An antibody Fv against PTS sugar transporter subunit IIB

An arginine, long and positively charged, extends from a loop of the PTS sugar transporter subunit IIB of Bacillales. It belongs to a site that also includes two methionines, a leucine and a lysine on helices, along with several small or polar residues. Nothing here has been assayed: every structure and every effect on binding is a model's prediction.

Target sequence: MNILLCCSAGMSTSLLVNKMEKAASEEGVNAKIQAVATTEVRNHINDVDVVLLGPQVRYLLNDIRKIGDEKGVPVDTINPMHYGSCNGKEVLKAAIQLIGK

Starting Fv: VH: QVQLVQSGAEVKKPGASVKVSCKAFGYTFTDYGIHWVRQAPGQGLEWVGWIDPEYGYTNYAQKFQGRVTMTRDTSISTAYMELSRLRSDDTAVYYCARLDYDTLALDIWGQGTMVTVSS VL: DIQMTQSPSSVSASVGDRVTIACRASESIAKFLNWYQQRPGKAPQLLIYAASKLHSGVPSRFSGSGSGTDFTLTINSLQPEDFATYYCQQGSDGTYTFGGGTKLEIK

Structure prediction before any mutation:
């Protein structure tokens, strides 16, 4: 599965990607996780199964959903409690649940 | 300018409750988290919990679970911490601090609110 | 919960000295470690985030290093305003845990 994180370009994004990759390895989940700026979402939307937005870009949810809807890709915000603790396991779980809908 | 301004000092008896306010200025209140950290006289920093003001989600330190409630009023950019069933060892300075989601660090702190619990 | 052990609990030093403060986590926190300075009677102030990145406006004589469980804060060429208490803090387990603090005193 291919997971796109959409955040501002900050340290927290890199840390979260690393934590999600570790959780995927520990759970035996084949996941490709990458982070991009909000302006790059159209360039990636054909190649991903889900888009998750960090708290810093939550205001763009409706705009990014329009892009996702064009390709049948679910888009949602990351639970801020999980983002604020860099909880890669719970963020990965949320991504899997969105894909399975 | 970016700042957090807290309510004034409180003196309480054991068994009472206290509600401390934290008003945000100079930034979009709902774009950042709010943490509460206390410091007993002569002691170190102790994390109480935090709230995401946009959605109102909270997480509390286990020690305070069941005694603390964190809320916010986004219309006045204000966060609150209420601590119930006060004991003398709850005597501390209570700080609010802003979580920057880009750094995951507490980058702006309020001036602190002294809460004294005396029998 | 992840415990944070900070050492030493206090240190005496002179202006111009190099000081190193250690912080150890009970389990890996990757780089989710922040450093704060607290001057007497003041609120804490952020110094370093992500183990090694200086917060805006922090002098370059401060540096942080480490990953996993072992972290250090280094102050090169100690200045009078650096006499304060220093705290490390982690957030990796959904709780934010501070070290016990290191009081830096003038010799």
């Amino acid at each position: 599965m291919n997971i796109l994180l959409c955040c501002s370009a900050g340290m927290s994004t890199s840390l979260l990607v690393n934590k999600m990759e570790k959780a995927a390895s520990e759970e035996g989940v084949n996941a490709k996780i990458q982070a991009v700026a909000t302006t790059e979402v159209r360039n990636h939307i054909n190649d991903v199964d889900v888009v998750l937005l960090g708290p810093q870009v939550r205001y763009l949810l409706n705009d990014i959903r329009k892009i996702g809807d064009e390709k049948g890709v679910p888009v949602d915000t990351i639970n801020p409690m999980h983002y604020g603790s860099c909880n890669g396991k719970e963020v990965l779980k949320a991504a899997i649940q969105l894909i399975g809908k | 300018q970016v700042q957090l301004v807290q309510s004034g000092a409180e003196v309480k008896k054991p068994g009472a409750s206290v509600k401390v306010s934290c008003k945000a200025f100079g930034y979009t209140f709902t774009d950042y988290g709010i943490h509460w950290v206390r410091q007993a006289p002569g002691q170190g920093l102790e994390w109480v919990g935090w709230i995401d003001p946009e959605y109102g989600y909270t997480n509390y330190a286990q020690k305070f679970q069941g005694r603390v409630t964190m809320t916010r009023d986004t219309s006045i950019s204000t966060a609150y911490m209420e601590l119930s069933r006060l004991r003398s060892d709850d005597t501390a300075v209570y700080y609010c601090a802003r979580l920057d989601y880009d750094t995951l660090a507490l980058d702006i702190w309020g001036q602190g609110t002294m809460v004294t619990v005396s029998s | 919960d992840i415990q944070m052990t900070q050492s030493p609990s206090s240190v005496s030093a002179s202006v111009g000295d190099r000081v190193t403060i250690a912080c150890r986590a009970s389990e890996s926190i990757a780089k989710f470690l922040n450093w704060y300075q607290q001057r007497p009677g003041k609120a804490p102030q952020l110094l370093i985030y992500a183990a090694s990145k200086l917060h805006s406006g922090v002098p370059s004589r401060f540096s942080g290093s480490g990953s996993g469980t072992d972290f250090t804060l280094t102050i090169n060429s100690l200045q009078p305003e650096d006499f304060a208490t220093y705290y490390c803090q982690q957030g990796s387990d959904g709780t934010y845990t501070f070290g016990g603090g290191t009081k830096l005193e003038i010799k």

Binder residues are marked heavy or light, and unmarked residues belong to the target. Numbering runs sequentially along each chain and follows no antibody scheme.

In the starting complex, heavy CDR-H2 meets the arginine, R58, and the stretch around P80 and M81. CDR-H3 reaches S12, Q56 and Y83, while the light chain covers M11, K19 and G84 to C86. Each trial makes one swap in the current lead, the best design so far, and is judged against it.

1. Binding to the target after light A30->D is predicted to improve. The alanine, in CDR-L1, only grazes K19, whereas the aspartate rests against this helical lysine and forms a salt bridge with it. Placing a negative charge beside a positive one is the likely source of the gain, and the variant becomes the current lead.

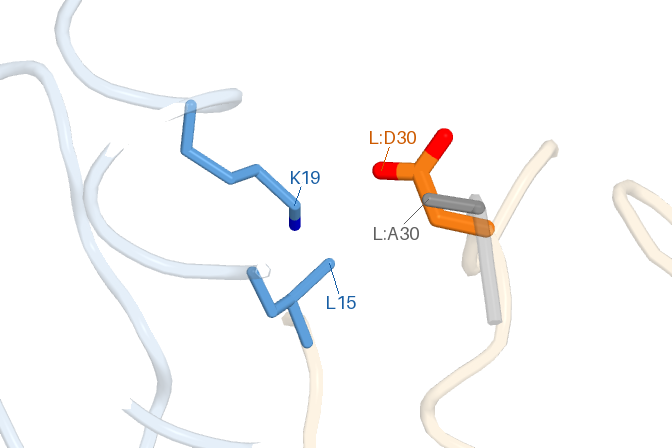
Light A30->D near target L15 and K19, with the old side chain in gray, the new one in orange and target residues in blue. These views use one predicted model apiece and draw its polar contacts as dashes; some don't hold up in repeat predictions, and the text doesn't count them.

2. Light S92->P is a probable impairment of modelled binding, and a large one. The CDR-L3 serine hydrogen-bonds to K19; proline has no hydroxyl and leans on C86 instead. Heavy CDR-H3 gains contacts with G10 and G84, but light D30 loses its salt bridge, light F32 leaves S85 and heavy W50 leaves P80. Replacing a small, adaptable residue with a rigid ring appears to shift the whole interface.

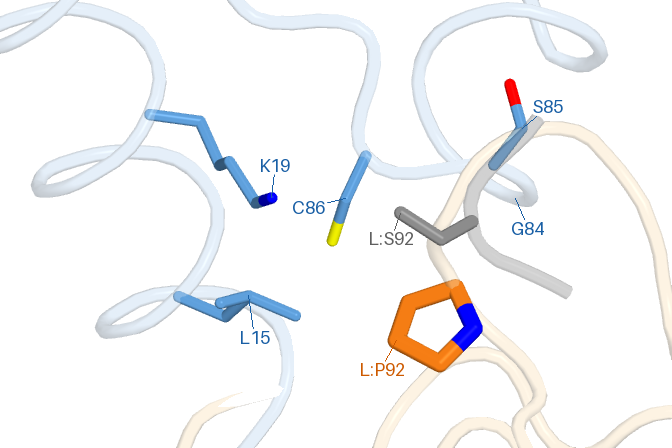
Light S92->P with target L15, K19, G84, S85 and C86.

3. Carrying heavy D102->L, the binder is expected to bind far worse than the current lead. This CDR-H3 position keeps its backbone hydrogen bonds with S12, but trades a hydrogen bond to Q56 for packing against S8. The salt bridge from light D30 to K19 also disappears. Leucine branches much as aspartate does, so what this polar patch misses is probably the carboxylate.

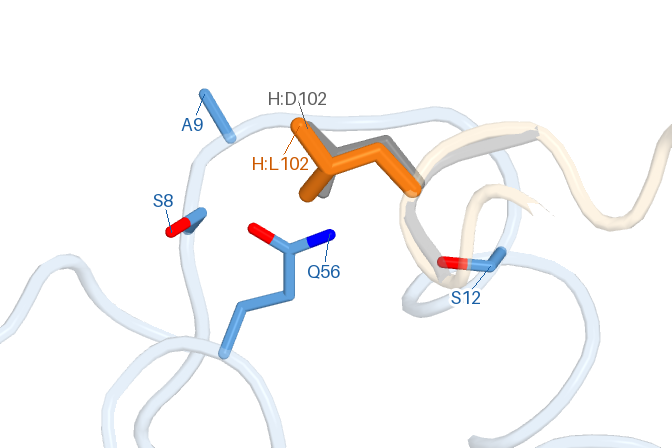
Heavy D102->L with target S8, A9, S12 and Q56.

4. Predicted affinity with heavy Y101->F shows a steep decline from the current lead. The CDR-H3 tyrosine lies against P55, Q56 and Y83 and has a backbone hydrogen bond to S12. With phenylalanine, the binder cannot be placed reliably, so there are no new contacts to compare. Only the hydroxyl is removed, which suggests that it matters, although the tyrosine's contacts do not show why.

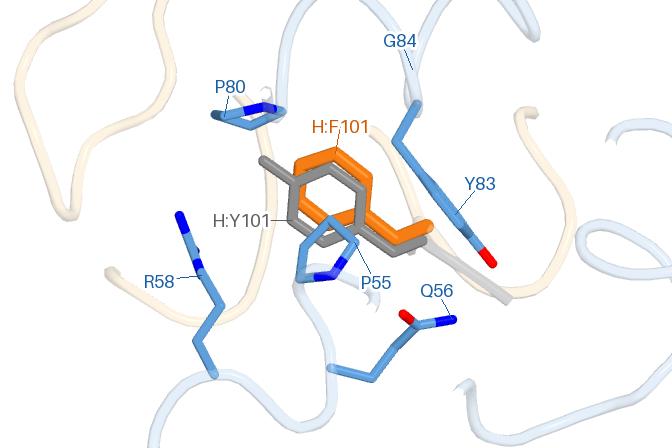
Heavy Y101->F among target P55, Q56, R58, P80, Y83 and G84.

5. After light F32->Y, computed binding to the target is greatly reduced. The CDR-L1 phenylalanine touches L15, S85 and C86. Tyrosine keeps the latter two and adds a hydrogen bond to the G84 backbone, but it gives up L15, and light S92 loses its bond to K19. Satisfying the hydroxyl may pull the ring out of its nonpolar seat, so that the new bond costs more than it returns.

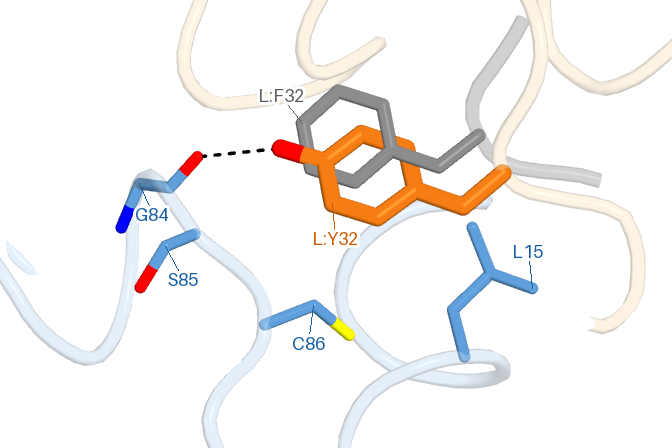
Light F32->Y beside target L15, G84, S85 and C86.

6. Heavy L104->T registers in the model as a severe impairment. The leucine, in CDR-H3, fits against S12, Y83 and G84, and the threonine variant yields no dependable bound structure. Threonine is shorter, more polar and branched closer to the backbone, so it plausibly fails to cover the helical surface that leucine reaches.

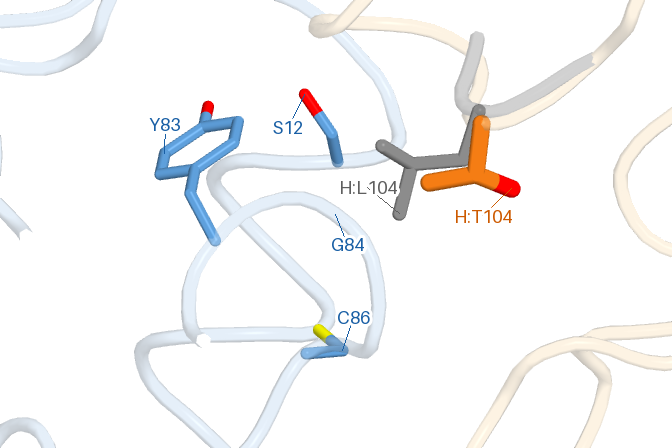
Heavy L104->T, with the variant laid onto the earlier design's pose, near target S12, Y83, G84 and C86.

7. With heavy D52->N, the binder is predicted to bind much more weakly than the current lead. The CDR-H2 aspartate forms a salt bridge with R58 and touches P80. How the asparagine variant sits on the target is uncertain. Because the amide is nearly the same size as the acid but neutral, the lost charge pairing is the likeliest cause.

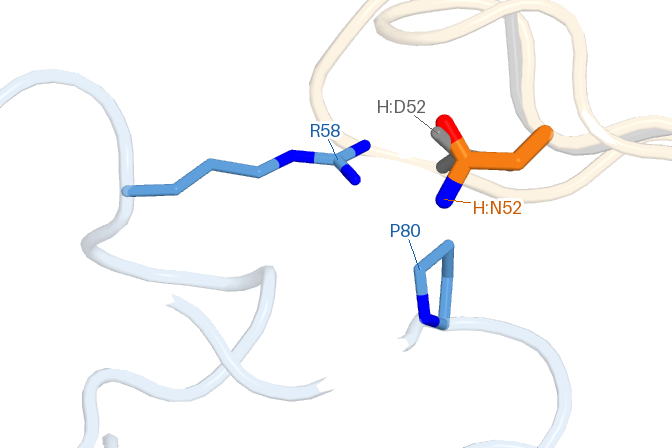
Heavy D52->N beside target R58 and P80.

8. Computed affinity with heavy T58->V shows no real departure from the current lead. Threonine and valine alike only brush M81 from this CDR-H2 position. They have similar shapes, and exchanging a hydroxyl for a methyl seems to matter little at the fringe of the interface. The swap is not kept.

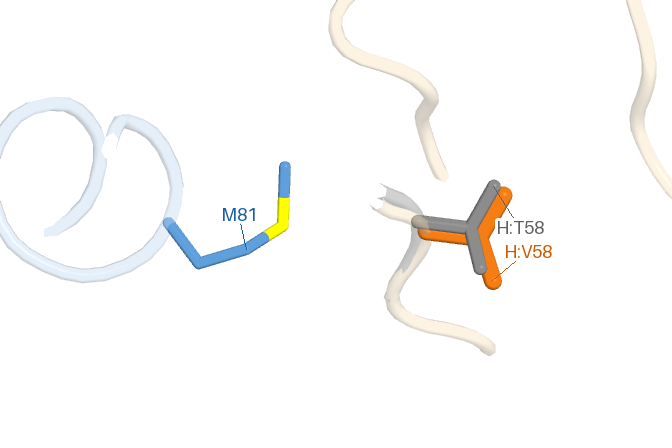
Heavy T58->V near target M81.

9. Binding after light G91->V is predicted to fall sharply. The CDR-L3 glycine scarcely reaches S85, and valine makes only glancing contact with G84 and S85. The larger changes lie elsewhere: heavy Y101 gains P80, but light D30 and light S92 lose their bonds to K19, and light F32 comes off S85. A side chain here probably crowds its neighbours or alters a loop shape that depends on glycine.

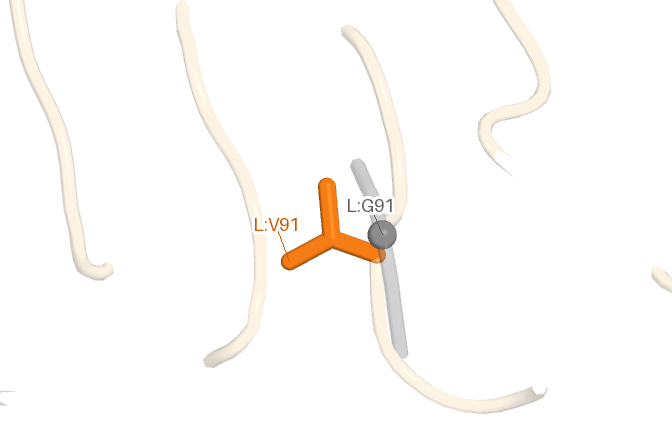
Light G91->V, with no target residue close enough to be drawn.

10. Light S92->H amounts to a large impairment of predicted binding. Histidine hydrogen-bonds to K19 as serine does, and the only contact lost is between light F32 and C86. That hardly explains so large a drop. Taken with the proline result, it suggests that the position needs serine's compact form, and that a bond to K19 is not enough.

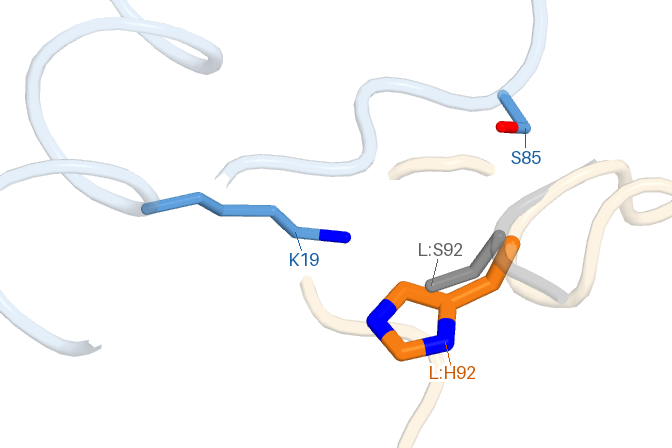
Light S92->H beside target K19 and S85.

11. Carrying heavy Y101->L, the binder is modelled as binding far worse than the current lead. No trustworthy arrangement of the complex emerges to compare with tyrosine's seat on P55, Q56 and Y83. Leucine is hydrophobic but lacks both the flat ring and the hydroxyl. As with phenylalanine, nonpolar bulk alone seems insufficient.

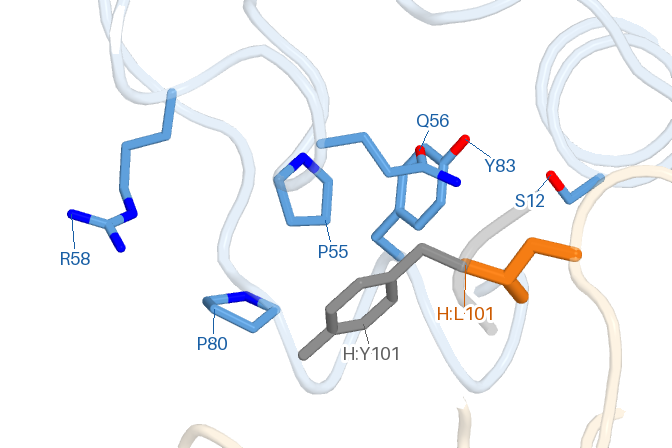
Heavy Y101->L among target S12, P55, Q56, R58, P80 and Y83.

12. Expected affinity with heavy E54->Y is an improvement over the current lead. Despite its charge, the CDR-H2 glutamate lies against R58 without forming a salt bridge. Tyrosine touches the same residue, so the contacts alone do not explain the gain. An aromatic ring may offer arginine a broader surface, perhaps with a cation–π attraction. The swap joins light D30 in the current lead.

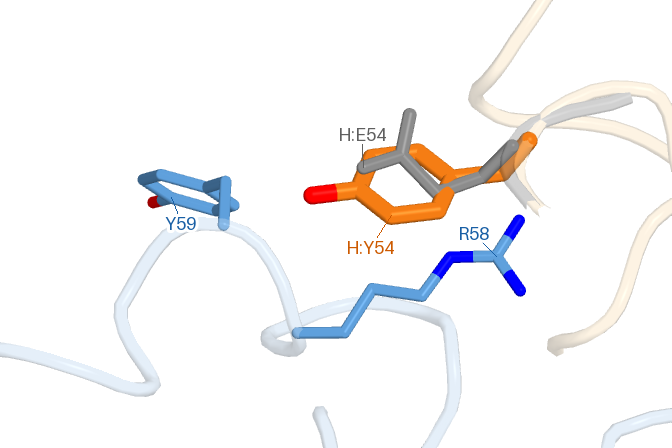
Heavy E54->Y beside target R58 and Y59.

13. Binding to the target after heavy Y55->D is much reduced in the model. This CDR-H2 tyrosine spans R58 and P80 and hydrogen-bonds to T77 on a strand. Aspartate exchanges all of that for a salt bridge with R58. The arginine already has an acidic partner in heavy D52, and another apparently cannot repay the loss of the ring and its hydroxyl.

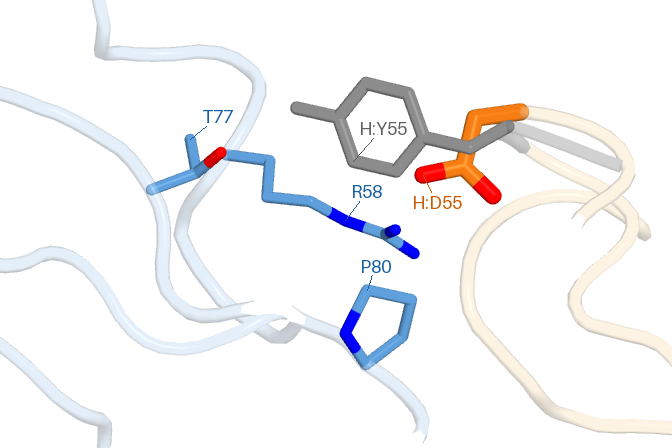
Heavy Y55->D with target R58, T77 and P80.

14. Heavy T30->Y is a probable wash for predicted binding. With either residue, this CDR-H1 position makes a backbone hydrogen bond to R58, and the larger ring finds no further contact. A bond through the main chain would plausibly be indifferent to the swap. The current lead keeps its threonine.

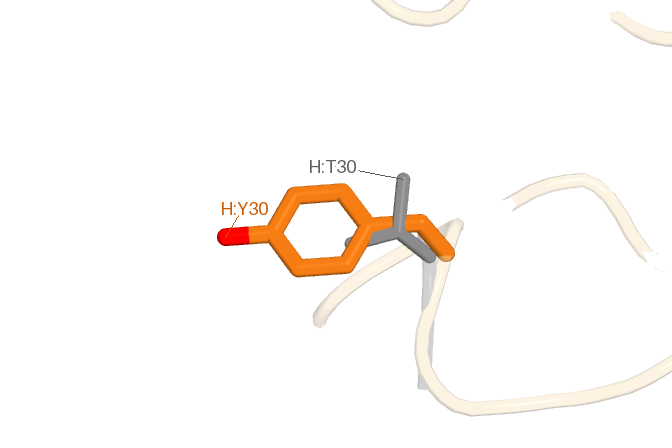
Heavy T30->Y, with no target residue near enough to appear.

15. Bearing light A50->M, the binder is expected to bind better than the current lead. The CDR-L2 alanine touches only M11, while methionine extends to L15 as well. Heavy D102 also gains a backbone-to-backbone hydrogen bond with M11, and light K53 settles against that same residue. A long, flexible, nonpolar side chain seems well matched to this hydrophobic patch of helix, and the swap is carried forward.

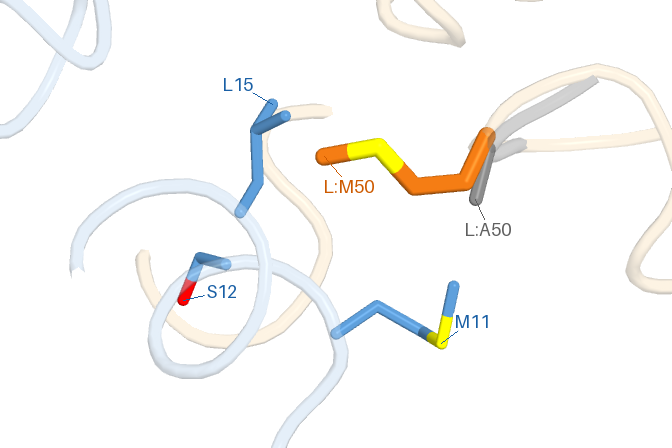
Light A50->M beside target M11, S12 and L15.

16. Modelled affinity with heavy Y101->H declines far below that of the current lead. The variant's position on the target is unresolved, so the fate of the contacts with S12, P55, Q56 and Y83 is unknown. Histidine is aromatic and polar, but shorter than tyrosine. Together with phenylalanine and leucine, it points to a need for both the full ring and the hydroxyl at its tip.

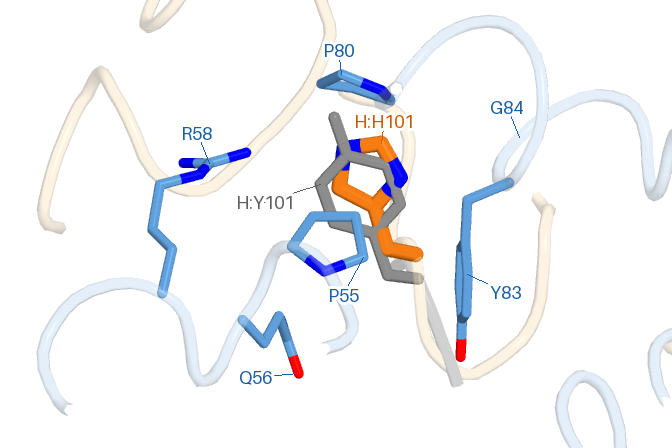
Heavy Y101->H among target P55, Q56, R58, P80, Y83 and G84.

17. After light G91->Q, predicted binding is greatly reduced. Glycine skims G84 and S85, and glutamine skims only S85. Light F32 shifts from S85 to K19, and light S92 loses its hydrogen bond to that lysine. A flexible polar residue thus disturbs neighbours that valine also disturbs, which suggests that the trouble lies in having a side chain here at all.

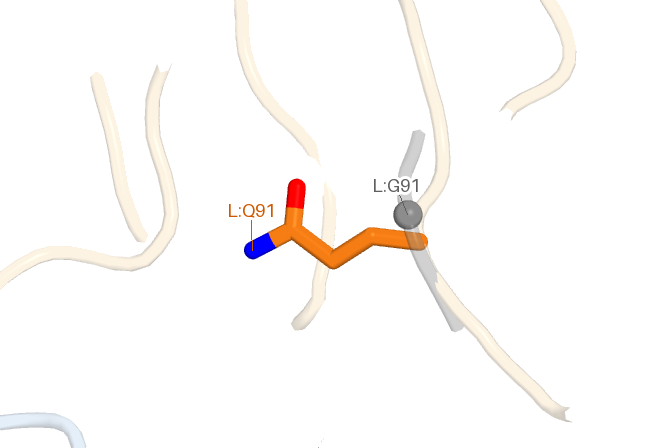
Light G91->Q, with no target residue within drawing distance.

The best design overall is the one from trial 15, which carries light A30->D + heavy E54->Y + light A50->M. It is predicted to bind far better than the starting Fv, and its interface is modelled with confidence.

Final Fv: VH: QVQLVQSGAEVKKPGASVKVSCKAFGYTFTDYGIHWVRQAPGQGLEWVGWIDPYYGYTNYAQKFQGRVTMTRDTSISTAYMELSRLRSDDTAVYYCARLDYDTLALDIWGQGTMVTVSS VL: DIQMTQSPSSVSASVGDRVTIACRASESIDKFLNWYQQRPGKAPQLLIYMASKLHSGVPSRFSGSGSGTDFTLTINSLQPEDFATYYCQQGSDGTYTFGGGTKLEIK

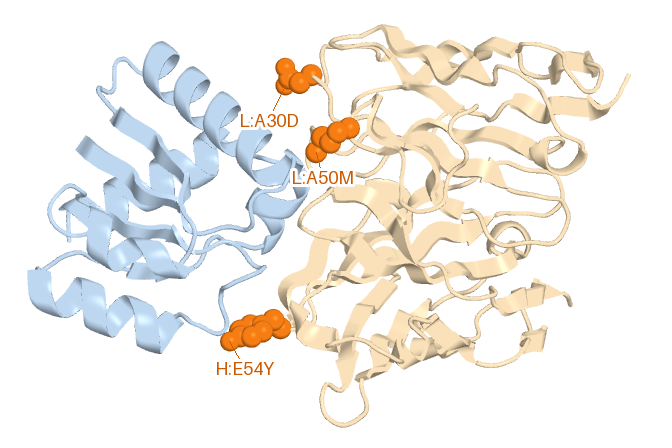
The whole final complex, with the target in pale blue, the binder in pale orange and the side chains that differ from the start as orange spheres.

In CDR-H3, the predictions favor tyrosine at heavy 101 against P55, Q56 and Y83, aspartate at heavy 102 for hydrogen bonds around S8, S12 and Q56, and leucine at heavy 104 over Y83 and G84. Around R58 they favor one acid, heavy D52, accompanied by tyrosines at heavy 54 and 55. Heavy W50 and heavy Y57 cover P80 and M81, and light Y96 bonds to the G84 backbone, although no swap tests these residues.

On the light chain, the predictions favor aspartate at 30 and serine at 92 to hold K19, phenylalanine at 32 against L15 and S85, and methionine at 50 across M11 and L15. Heavy 30 and heavy 58 each accept the swap tried, without evident benefit.

The predictions weigh against adding a side chain at light G91, putting proline or histidine at light 92, or adding a hydroxyl to light F32. They also disfavor neutralizing heavy D52 or heavy D102 and trimming heavy Y55, heavy Y101 or heavy L104, even by a swap that looks conservative. The computed gains come where a residue already near the target is given chemistry that suits its neighbour while the surrounding contacts stay in place.